# A nanobody against a DUF465 domain protein

A glutamate on one of the target's helices stands out at this site, because several side chains from the starting binder's loops converge on it. The target is a DUF465 domain-containing protein from a Gammaproteobacteria bacterium, and the binder is a nanobody. All structures and outcomes here are computed rather than measured, so read every effect on binding as a prediction.

Target sequence: MSKAKPDPIHHRIRHLVSRFPDREEIIRKLHVTNVNFEALCDRYHQVSEEIEGLHRQGGAAVEDIDALKHRRAALEEELMGMMSAGTRI

Starting nanobody: QVQLQESGGGLVQAGGSLRLSCAASAALSRIYRYGWYRQAPGKERAAAAAALSDGETYAADSVKGRFTISRDNAKNTVYLQMNSLKPEDTAVYYCAASLRSRRHILYWGQGTQVTVSS

The two are predicted to dock like this:
Amino acid sequence: MSKAKPDPIHHRIRHLVSRFPDREEIIRKLHVTNVNFEALCDRYHQVSEEIEGLHRQGGAAVEDIDALKHRRAALEEELMGMMSAGTRI
Amino acid sequence: QVQLQESGGGLVQAGGSLRLSCAASAALSRIYRYGWYRQAPGKERAAAAAALSDGETYAADSVKGRFTISRDNAKNTVYLQMNSLKPEDTAVYYCAASLRSRRHILYWGQGTQVTVSS
């Protein structure tokens, strides 16, 4: 029988953890310890939510979704760089 | 803006204990992130233990089971209890915190020296 633990940052990192499921430990570490990483996570969450919202609306948003996906990819590169640097220490 | 003042550092023998205190100029209810970072000679500053006000915590593998972060809202103070100290724990320890109103700005104390002799 297990107890559910509080997970106060789950919502804010869910998209990033979904994208990098084998990196959840470093994501949580940096989210707590590195304010710049948290800021980029917030932007990543925001862009991901916007993409989901446009998908729900359908069709006419194809070019807008592509632009958001390019922005998200750039955020992913920054976040991956920080995750690699954080593991060096 | 928050001012942080550390105290409780000093010289202690290996195997001993020490408790660091960090007095904050703001009520802890306004604090979102708080923690202790340390910088050993020749190394970069790294997180030792940290917490978010909404419950997420972190402790470095090298200190798990030995260091405990806590706070006392009535005293506006954050603590680091350090047990079973090792010479490798020798460092300058910094208190750091961010406010709920601006989570991405981290305020730092001046640091307190901890020296663990063998």
């Amino acid at each position: 029988m297990s107890k559910a633990k509080p997970d106060p940052i789950h919502h804010r990192i869910r998209h990033l953890v979904s994208r990098f499921p084998d990196r959840e430990e470093i994501i949580r570490k940096l989210h707590v310890t590195n304010v710049n990483f948290e800021a980029l996570c917030d932007r990543y969450h925001q862009v991901s939510e916007e993409i989901e919202g446009l998908h729900r609306q359908g069709g006419a948003a194809v070019e807008d979704i592509d632009a958001l996906k390019h922005r998200r990819a750039a955020l992913e590169e920054e976040l991956m760089g920080m995750m690699s640097a954080g593991t060096r220490i | 803006q928050v001012q942080l003042q550390e105290s409780g550092g000093g010289l202690v023998q290996a195997g001993g204990s020490l408790r660091l205190s960090c007095a904050a100029s703001a009520a802890l209810s306004r604090i979102y992130r708080y923690g202790w970072y340390r910088q050993a000679p020749g190394k970069e500053r790294a997180a030792a233990a940290a917490a978010l006000s909404d419950g997420e915590t972190y402790a470095a593998d090298s200190v798990k089971g030995r260091f405990t972060i806590s706070r006392d809202n009535a005293k506006n103070t954050v603590y680091l209890q350090m047990n079973s100290l090792k010479p490798e724990d020798t460092a300058v320890y910094y208190c750091a915190a961010s406010l709920r109103s601006r989570r991405h700005i981290l305020y730092w104390g001046q640091g307190t020296q901890v020296t663990v002799s063998s």

Residues are numbered sequentially along each chain, not by an antibody scheme. The glutamate is target E38, and the site also includes hydrophobic V32 and V35, acidic D42 and basic R12. Every mutation is made in the binder, on the current lead, meaning the best design so far.

## Variant 1

Problem: Binder Y32, in CDR1, hydrogen-bonds to target R12 and E38. Is binding predicted to survive Y32->H intact?

Solution: Yes, and it improves, making this the current lead. Histidine gives up the bond to R12, keeps the one to E38 and also packs against that glutamate. Binder L52 gains contact with target I9. The smaller ring may fit more snugly beside E38.

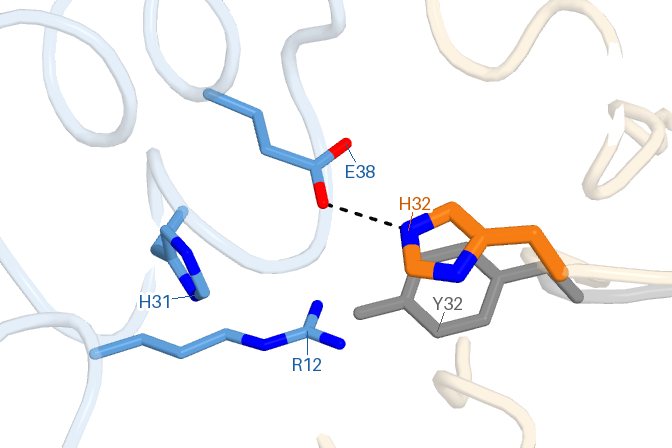
Y32->H near target R12, H31 and E38, with the old side chain gray, the new one orange and target residues blue. Dashes in these pictures mark polar contacts in a single prediction; only those that persist from model to model count as bonds in the text.

## Variant 2

Problem: Binder L52, in CDR2, rests against target I9 and V32. Is L52->P predicted to be a stronger or weaker binder than the current lead?

Solution: Weaker. Proline only grazes V32, and binder E56 loses its packing on target I9 and its salt bridge to R28. Proline probably lacks leucine's reach and may also distort the loop.

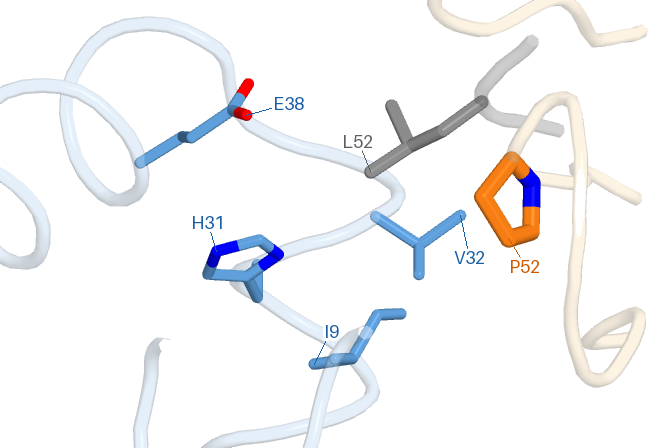
L52->P with target I9, H31, V32 and E38.

## Variant 3

Problem: In the binder's CDR2, L52 and E56 pack on target I9 and V32, E56 pairs with R28, and T57 grazes V32. In CDR3, R103 forms salt bridges with target E38 and D42. Is L52->Q/E56->W/T57->Y/R103->E predicted to bind more tightly than the current lead?

Solution: No; binding is far weaker, and no reliable pose emerges. Placing glutamate beside two target acids is a plausible cause, though the CDR2 changes could also contribute.

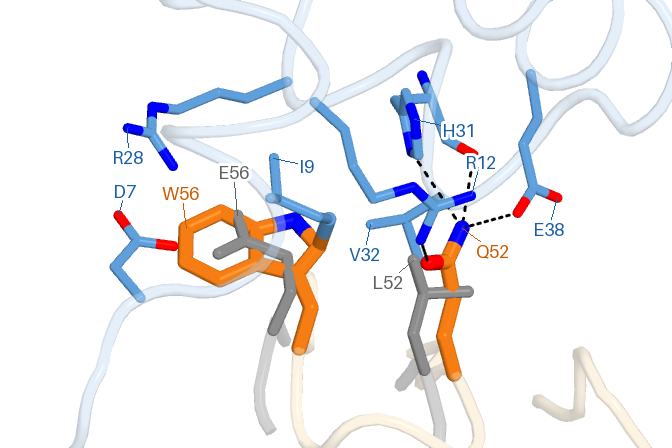
E56->W and L52->Q with target residues including I9, R28 and V32.

## Variant 4

Problem: Binder H32 bonds to target E38, L52 covers I9 and V32, D54 touches P8, and L106 lies against V35. Is binding expected to survive H32->N/L52->D/D54->W/L106->V intact?

Solution: No, it weakens sharply, and the binder's placement becomes uncertain. Aspartate would put a charge against hydrophobic side chains, but its effect cannot be separated from the others.

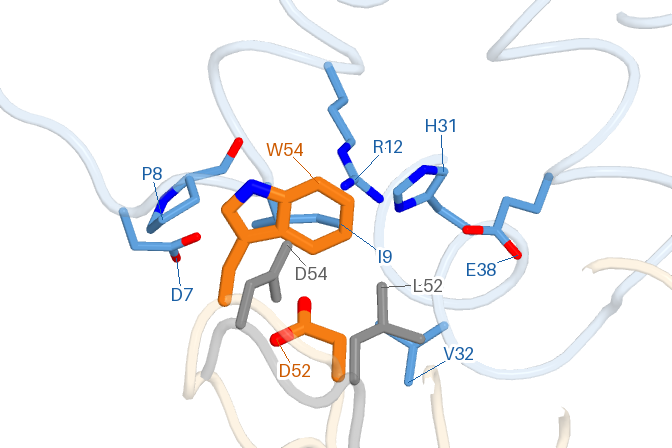
D54->W and L52->D laid onto the earlier pose, near target P8, I9 and V32.

## Variant 5

Problem: Binder T57 brushes target V32, while H104, in CDR3, packs on E38 and A39 and hydrogen-bonds to D42. Is T57->V/H104->Y modelled as stronger or weaker than the current lead?

Solution: Stronger, and both mutations carry forward. Y104 keeps histidine's contacts and adds packing on D42, while V57 makes no consistent contact. Binder L52 loses target I9, and R103 loses its bridge to D42. The larger ring may cover the helix better, although neither mutation is tested alone.

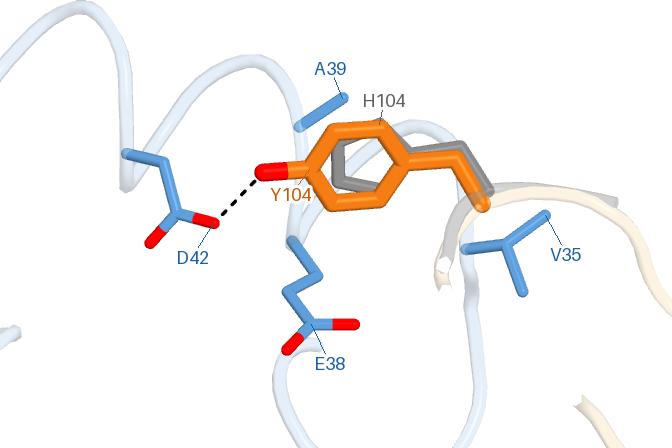
H104->Y with target V35, E38, A39 and D42.

## Variant 6

Problem: Binder R33, in CDR1, hydrogen-bonds to the backbone of target H31 and V32, packs on V35 and forms a salt bridge with E38. Is R33->K predicted to bind more tightly than the current lead?

Solution: No; binding is much weaker. Lysine keeps the polar contacts but loses V35, and binder L52 comes away from target V32. In this background, the lost packing may be what costs binding.

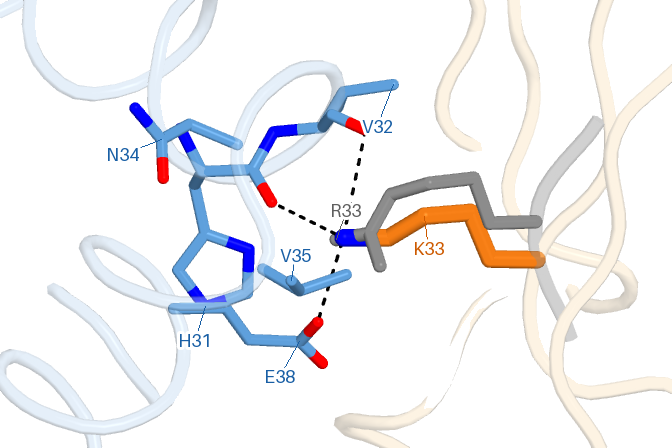
R33->K with target H31, V32, N34, V35 and E38.

## Variant 7

Problem: Binder Y58, in CDR2, lies across target K29, V32 and T33. Is binding predicted to survive Y58->N intact?

Solution: No, it falls steeply, leaving no dependable pose. Asparagine's polar amide may be poorly suited to a surface built around V32.

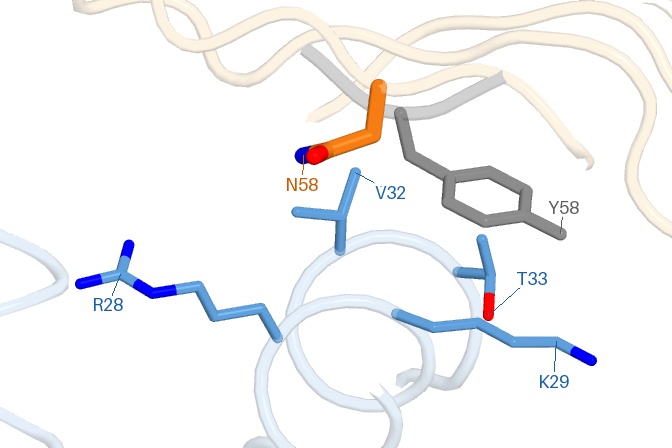
Y58->N laid onto the earlier pose, near target R28, K29, V32 and T33.

## Variant 8

Problem: Binder R103 pairs with target E38 and sits near the like-charged R12. Binder Y104 covers target E38, A39 and D42 and bonds to D42. Is R103->Y/Y104->I expected to be stronger or weaker than the current lead?

Solution: Far weaker. Y103 takes over the packing on E38 and A39 and the bond to D42, while I104 moves to V35. Binder D54 and E56 pick up target H10, and E56 leaves I9. These contacts apparently cannot make up for losing a positive charge beside the acidic patch.

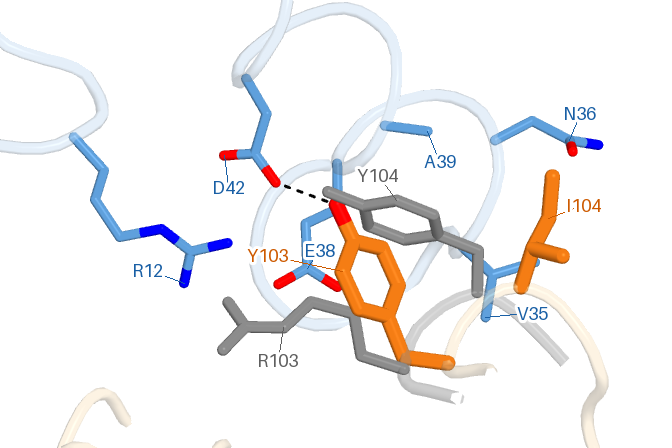
R103->Y and Y104->I with target residues including V35, E38, A39 and D42.

## Variant 9

Problem: Binder A50 skims target V32 and T33, and Y58 packs on both as well as K29. Is A50->S/Y58->Q predicted to bind more tightly than the current lead?

Solution: No; binding is far weaker, with no trustworthy placement. Both mutations put polar groups near V32. The result echoes Y58->N, but serine may share responsibility.

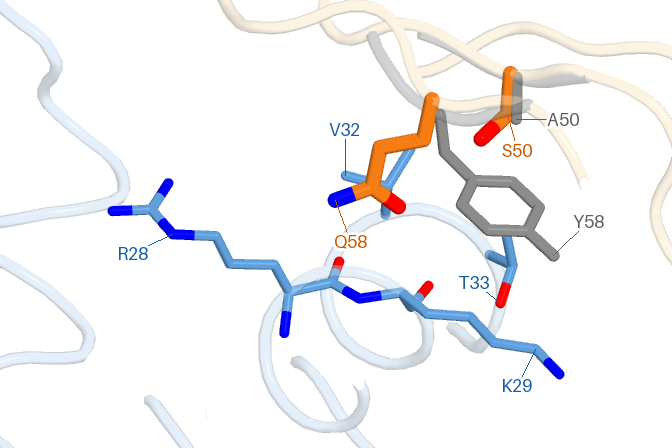
Y58->Q and A50->S laid onto the earlier pose, near target K29, V32 and T33.

## Variant 10

Problem: Binder R33 links the target's backbone at H31 and V32 to E38, and both it and binder L106 touch target V35. Is binding expected to survive R33->W/L106->M intact?

Solution: No, it weakens greatly, and the binder adopts a different pose. W33 lies on target N34, V35 and N36, and M106 on N34. Tryptophan cannot form the salt bridge, and losing that anchor may explain the shift.

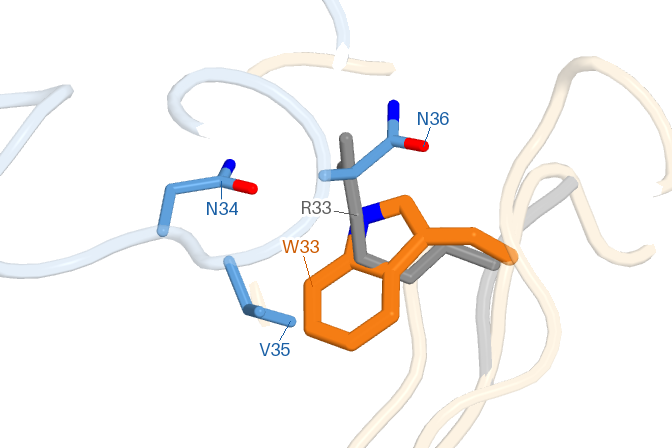
R33->W near target N34, V35 and N36, with the old binder laid onto the new pose.

## Variant 11

Problem: Binder Y58 packs on target K29, V32 and T33. Binder I31, in CDR1, and S101 and I105, in CDR3, make no lasting contact. Is I31->F/Y58->A/S101->E/I105->T predicted to be stronger or weaker than the current lead?

Solution: Stronger, and all four mutations carry forward. A58 still touches K29 and V32, while the other new residues form no stable contact. Binder A50 now packs on target T33, framework K64 pairs with E25, and R103 regains D42. A small nonpolar residue at 58 may let the binder settle closer, but the gain belongs to the whole set.

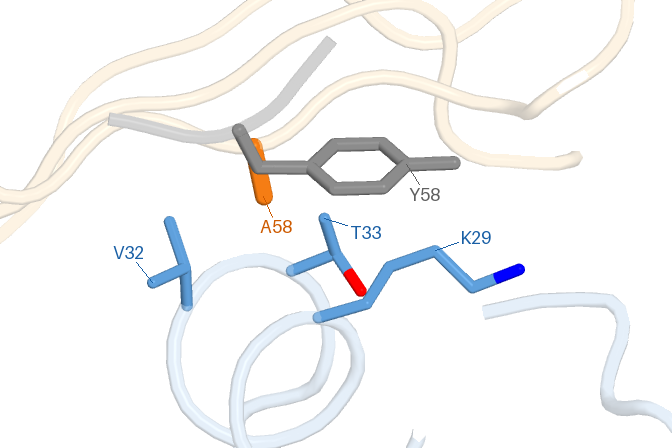
Y58->A with target K29, V32 and T33.

## Variant 12

Problem: In the new lead, binder R33 still engages the backbone of target H31 and V32, along with V35 and E38. Is R33->K now predicted to bind more tightly than the current lead?

Solution: No, binding is essentially unchanged, so R33 stays. This time lysine keeps V35 along with the polar contacts, and both it and binder A50 pack on target V32. The contrast with variant 6 suggests that lysine serves when the surrounding packing holds.

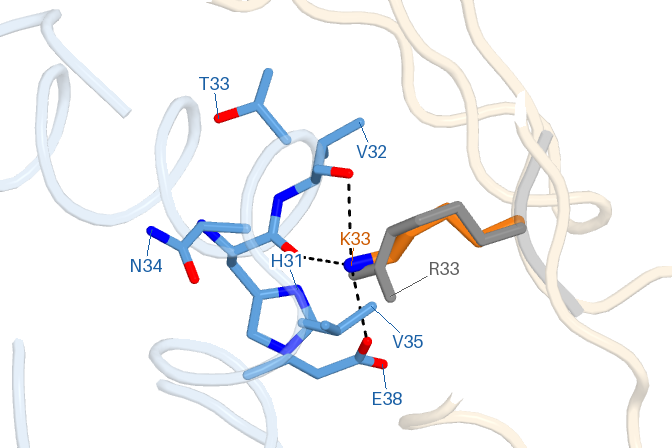
R33->K with target residues including H31, V32, V35 and E38.

## Variant 13

Problem: Binder V57 grazes target V32, and A58 touches K29 and V32. Binder R103 pairs with target D42, while Y104 bonds to D42 and covers E38 and A39. Is binding predicted to survive V57->T/A58->S/R103->L/Y104->V intact?

Solution: No, it drops heavily, and no convincing pose remains. Lost charge at 103, reduced reach at 104 and added polarity at 58 are all possible causes.

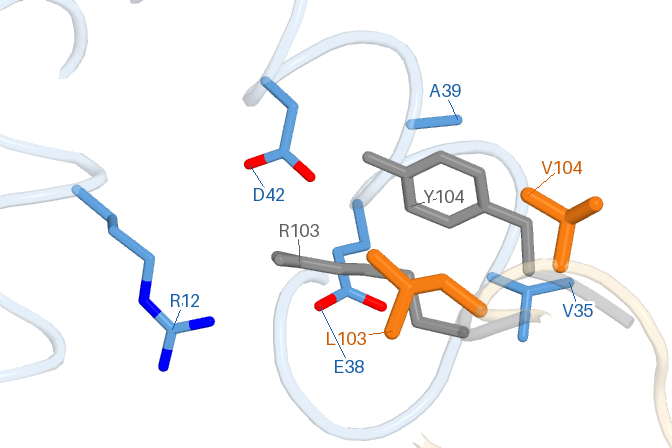
Y104->V and R103->L laid onto the earlier pose, near target E38, A39 and D42.

## Variant 14

Problem: Binder D54 touches target P8, and E56 packs on I9 and V32 and pairs with R28, though it lies near acidic D7. Binder A59 skims target K29, and L106 touches V35. Is D54->Y/E56->L/A59->K/L106->F modelled as stronger or weaker than the current lead?

Solution: Weaker. Y54, K59 and F106 keep their predecessors' contacts, but L56 retains only I9. Binder R33 and Y37 add packing on target V32 and T33 respectively, and R103 switches from D42 to E38. Losing the R28 bridge may outweigh any relief from repulsion by D7.

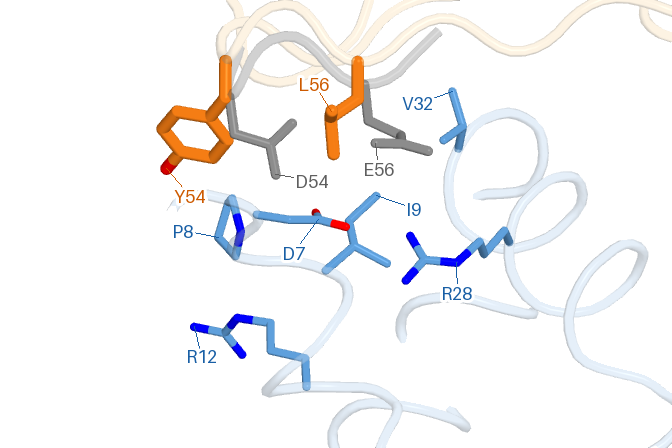
E56->L and D54->Y with target residues including D7, P8, I9 and R28.

## Variant 15

Problem: Binder A59 lightly touches target K29, and Y104 covers E38 and A39 while bonding to D42. Is A59->S/Y104->L expected to bind more tightly than the current lead?

Solution: No, binding is about the same, and the lead stands. S59 still skims K29, and L104 keeps the packing without the hydrogen bond. Binder R103 adds a bridge to target E38, while E56 moves away from D7 and I9. The hydrogen bond seems dispensable when packing and nearby charge remain.

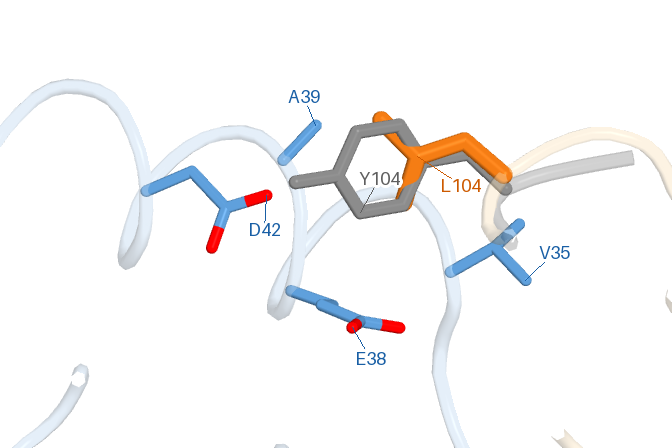
Y104->L with target V35, E38, A39 and D42.

## Variant 16

Problem: Binder R33 engages target H31, V32, V35 and E38, while D54 rests on P8. Is binding predicted to survive R33->K/D54->S intact?

Solution: Yes, intact, though with no gain to displace the lead. Lysine behaves as in variant 12, and serine only brushes P8. Since R33->K alone is neutral in this lead, the P8 contact probably contributes little.

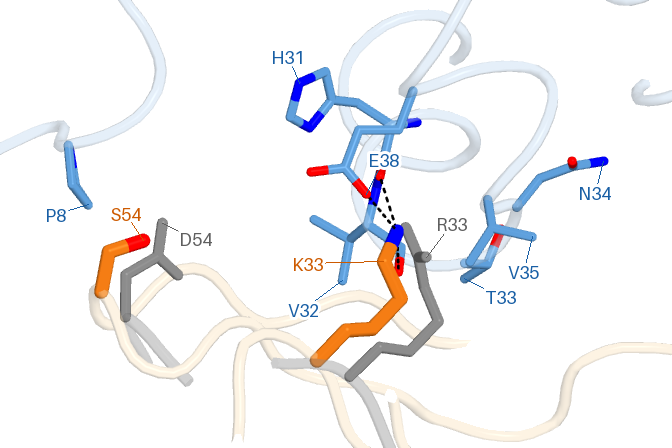
R33->K and D54->S with target residues including P8, V32, V35 and E38.

## Variant 17

Problem: Binder R100, in CDR3, has no regular contact with the target. Is R100->K predicted to be stronger or weaker than the current lead?

Solution: Neither, about on par with it, so R100 stays. Lysine also makes no lasting contact and preserves the charge, which likely explains the similar result.

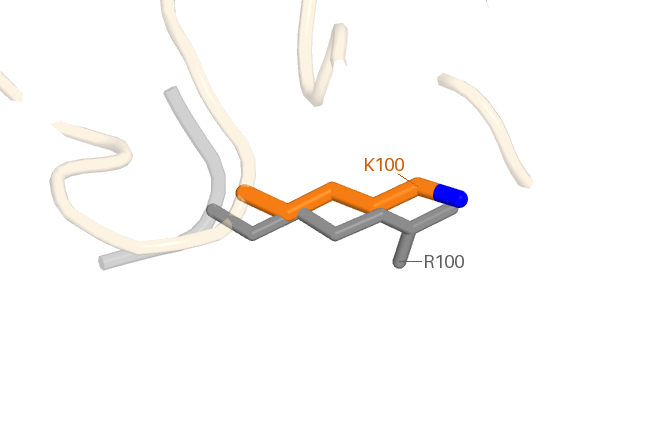
R100->K, with no target residue close enough to be drawn.

## Variant 18

Problem: Binder R33 reaches target H31, V32, V35 and E38, whereas R100 lies outside the interface. Is R33->K/R100->K expected to bind more tightly than the current lead?

Solution: No, binding is essentially unchanged, and neither mutation is kept. K33 again preserves arginine's contacts and adds packing on V32, while K100 stays clear. Two individually neutral mutations remain neutral together.

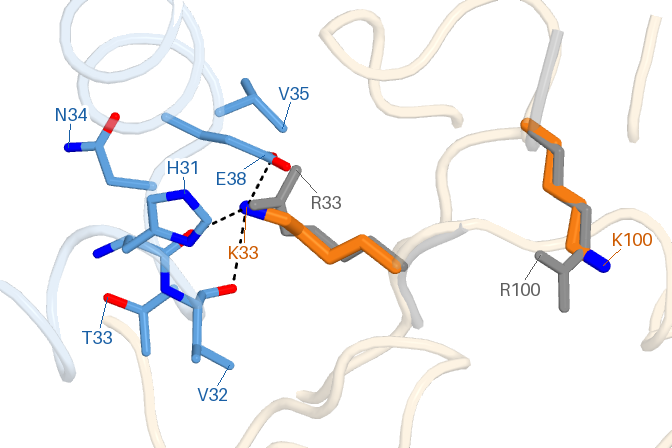
R33->K and R100->K with target residues including H31, V32, V35 and E38.

## Variant 19

Problem: Binder A58 sits against target K29 and V32. Is binding predicted to survive A58->I intact?

Solution: No, it weakens severely, and the pose becomes unreliable. Branched isoleucine may crowd the helix in this lead. Tyrosine fits here in earlier designs, so shape and background probably matter as well as size.

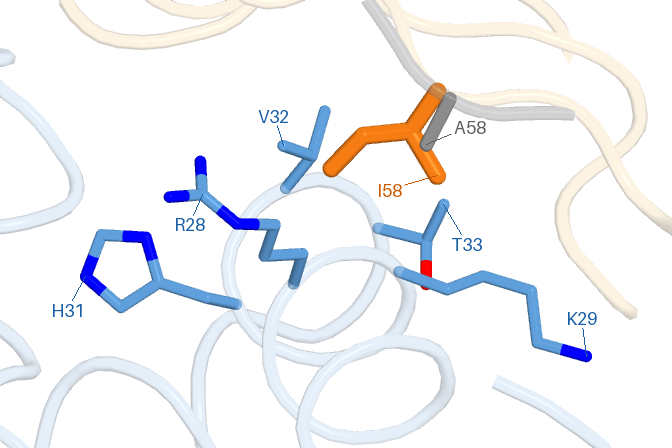
A58->I laid onto the earlier pose, near target residues including K29, V32 and T33.

## The final design

The best design is variant 11, which carries I31->F/Y32->H/T57->V/Y58->A/S101->E/H104->Y/I105->T relative to the start. It is predicted to bind far better than the starting nanobody, with moderate confidence in the modelled interface.

Final sequence: QVQLQESGGGLVQAGGSLRLSCAASAALSRFHRYGWYRQAPGKERAAAAAALSDGEVAAADSVKGRFTISRDNAKNTVYLQMNSLKPEDTAVYYCAASLRERRYTLYWGQGTQVTVSS

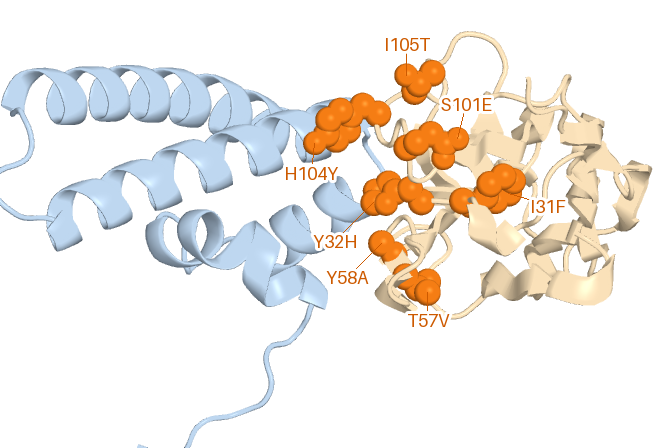
The final complex, with the target pale blue, the binder pale orange and side chains that differ from the start as orange spheres.

## What this target wants from a binder

At target E38 and D42, the predictions favor positive charge backed by packing. Binder position 33 needs a long cation that reaches both E38 and the backbone of H31 and V32. Arginine works throughout, while lysine matches it only in the final background. Histidine is preferred over tyrosine at binder 32, and every variant replacing R103 fares far worse, though always alongside other mutations. Binder 104 suits a side chain that covers target E38 and A39, such as tyrosine or leucine.

Around target V32, T33 and V35, the predictions favor nonpolar contact from binder A50, L52, A58 and L106, with framework Y37 bonding to the backbone of T33. At the edges, binder E56 and K64 complement target R28 and E25. Binder 54, 59 and 100 appear to tolerate the modest changes tried.

The models argue against proline at binder 52 and against asparagine or isoleucine at 58. On the less direct evidence of combined mutations, they also disfavor other polar residues facing target V32 and any loss of positive charge at binder 33 or 103.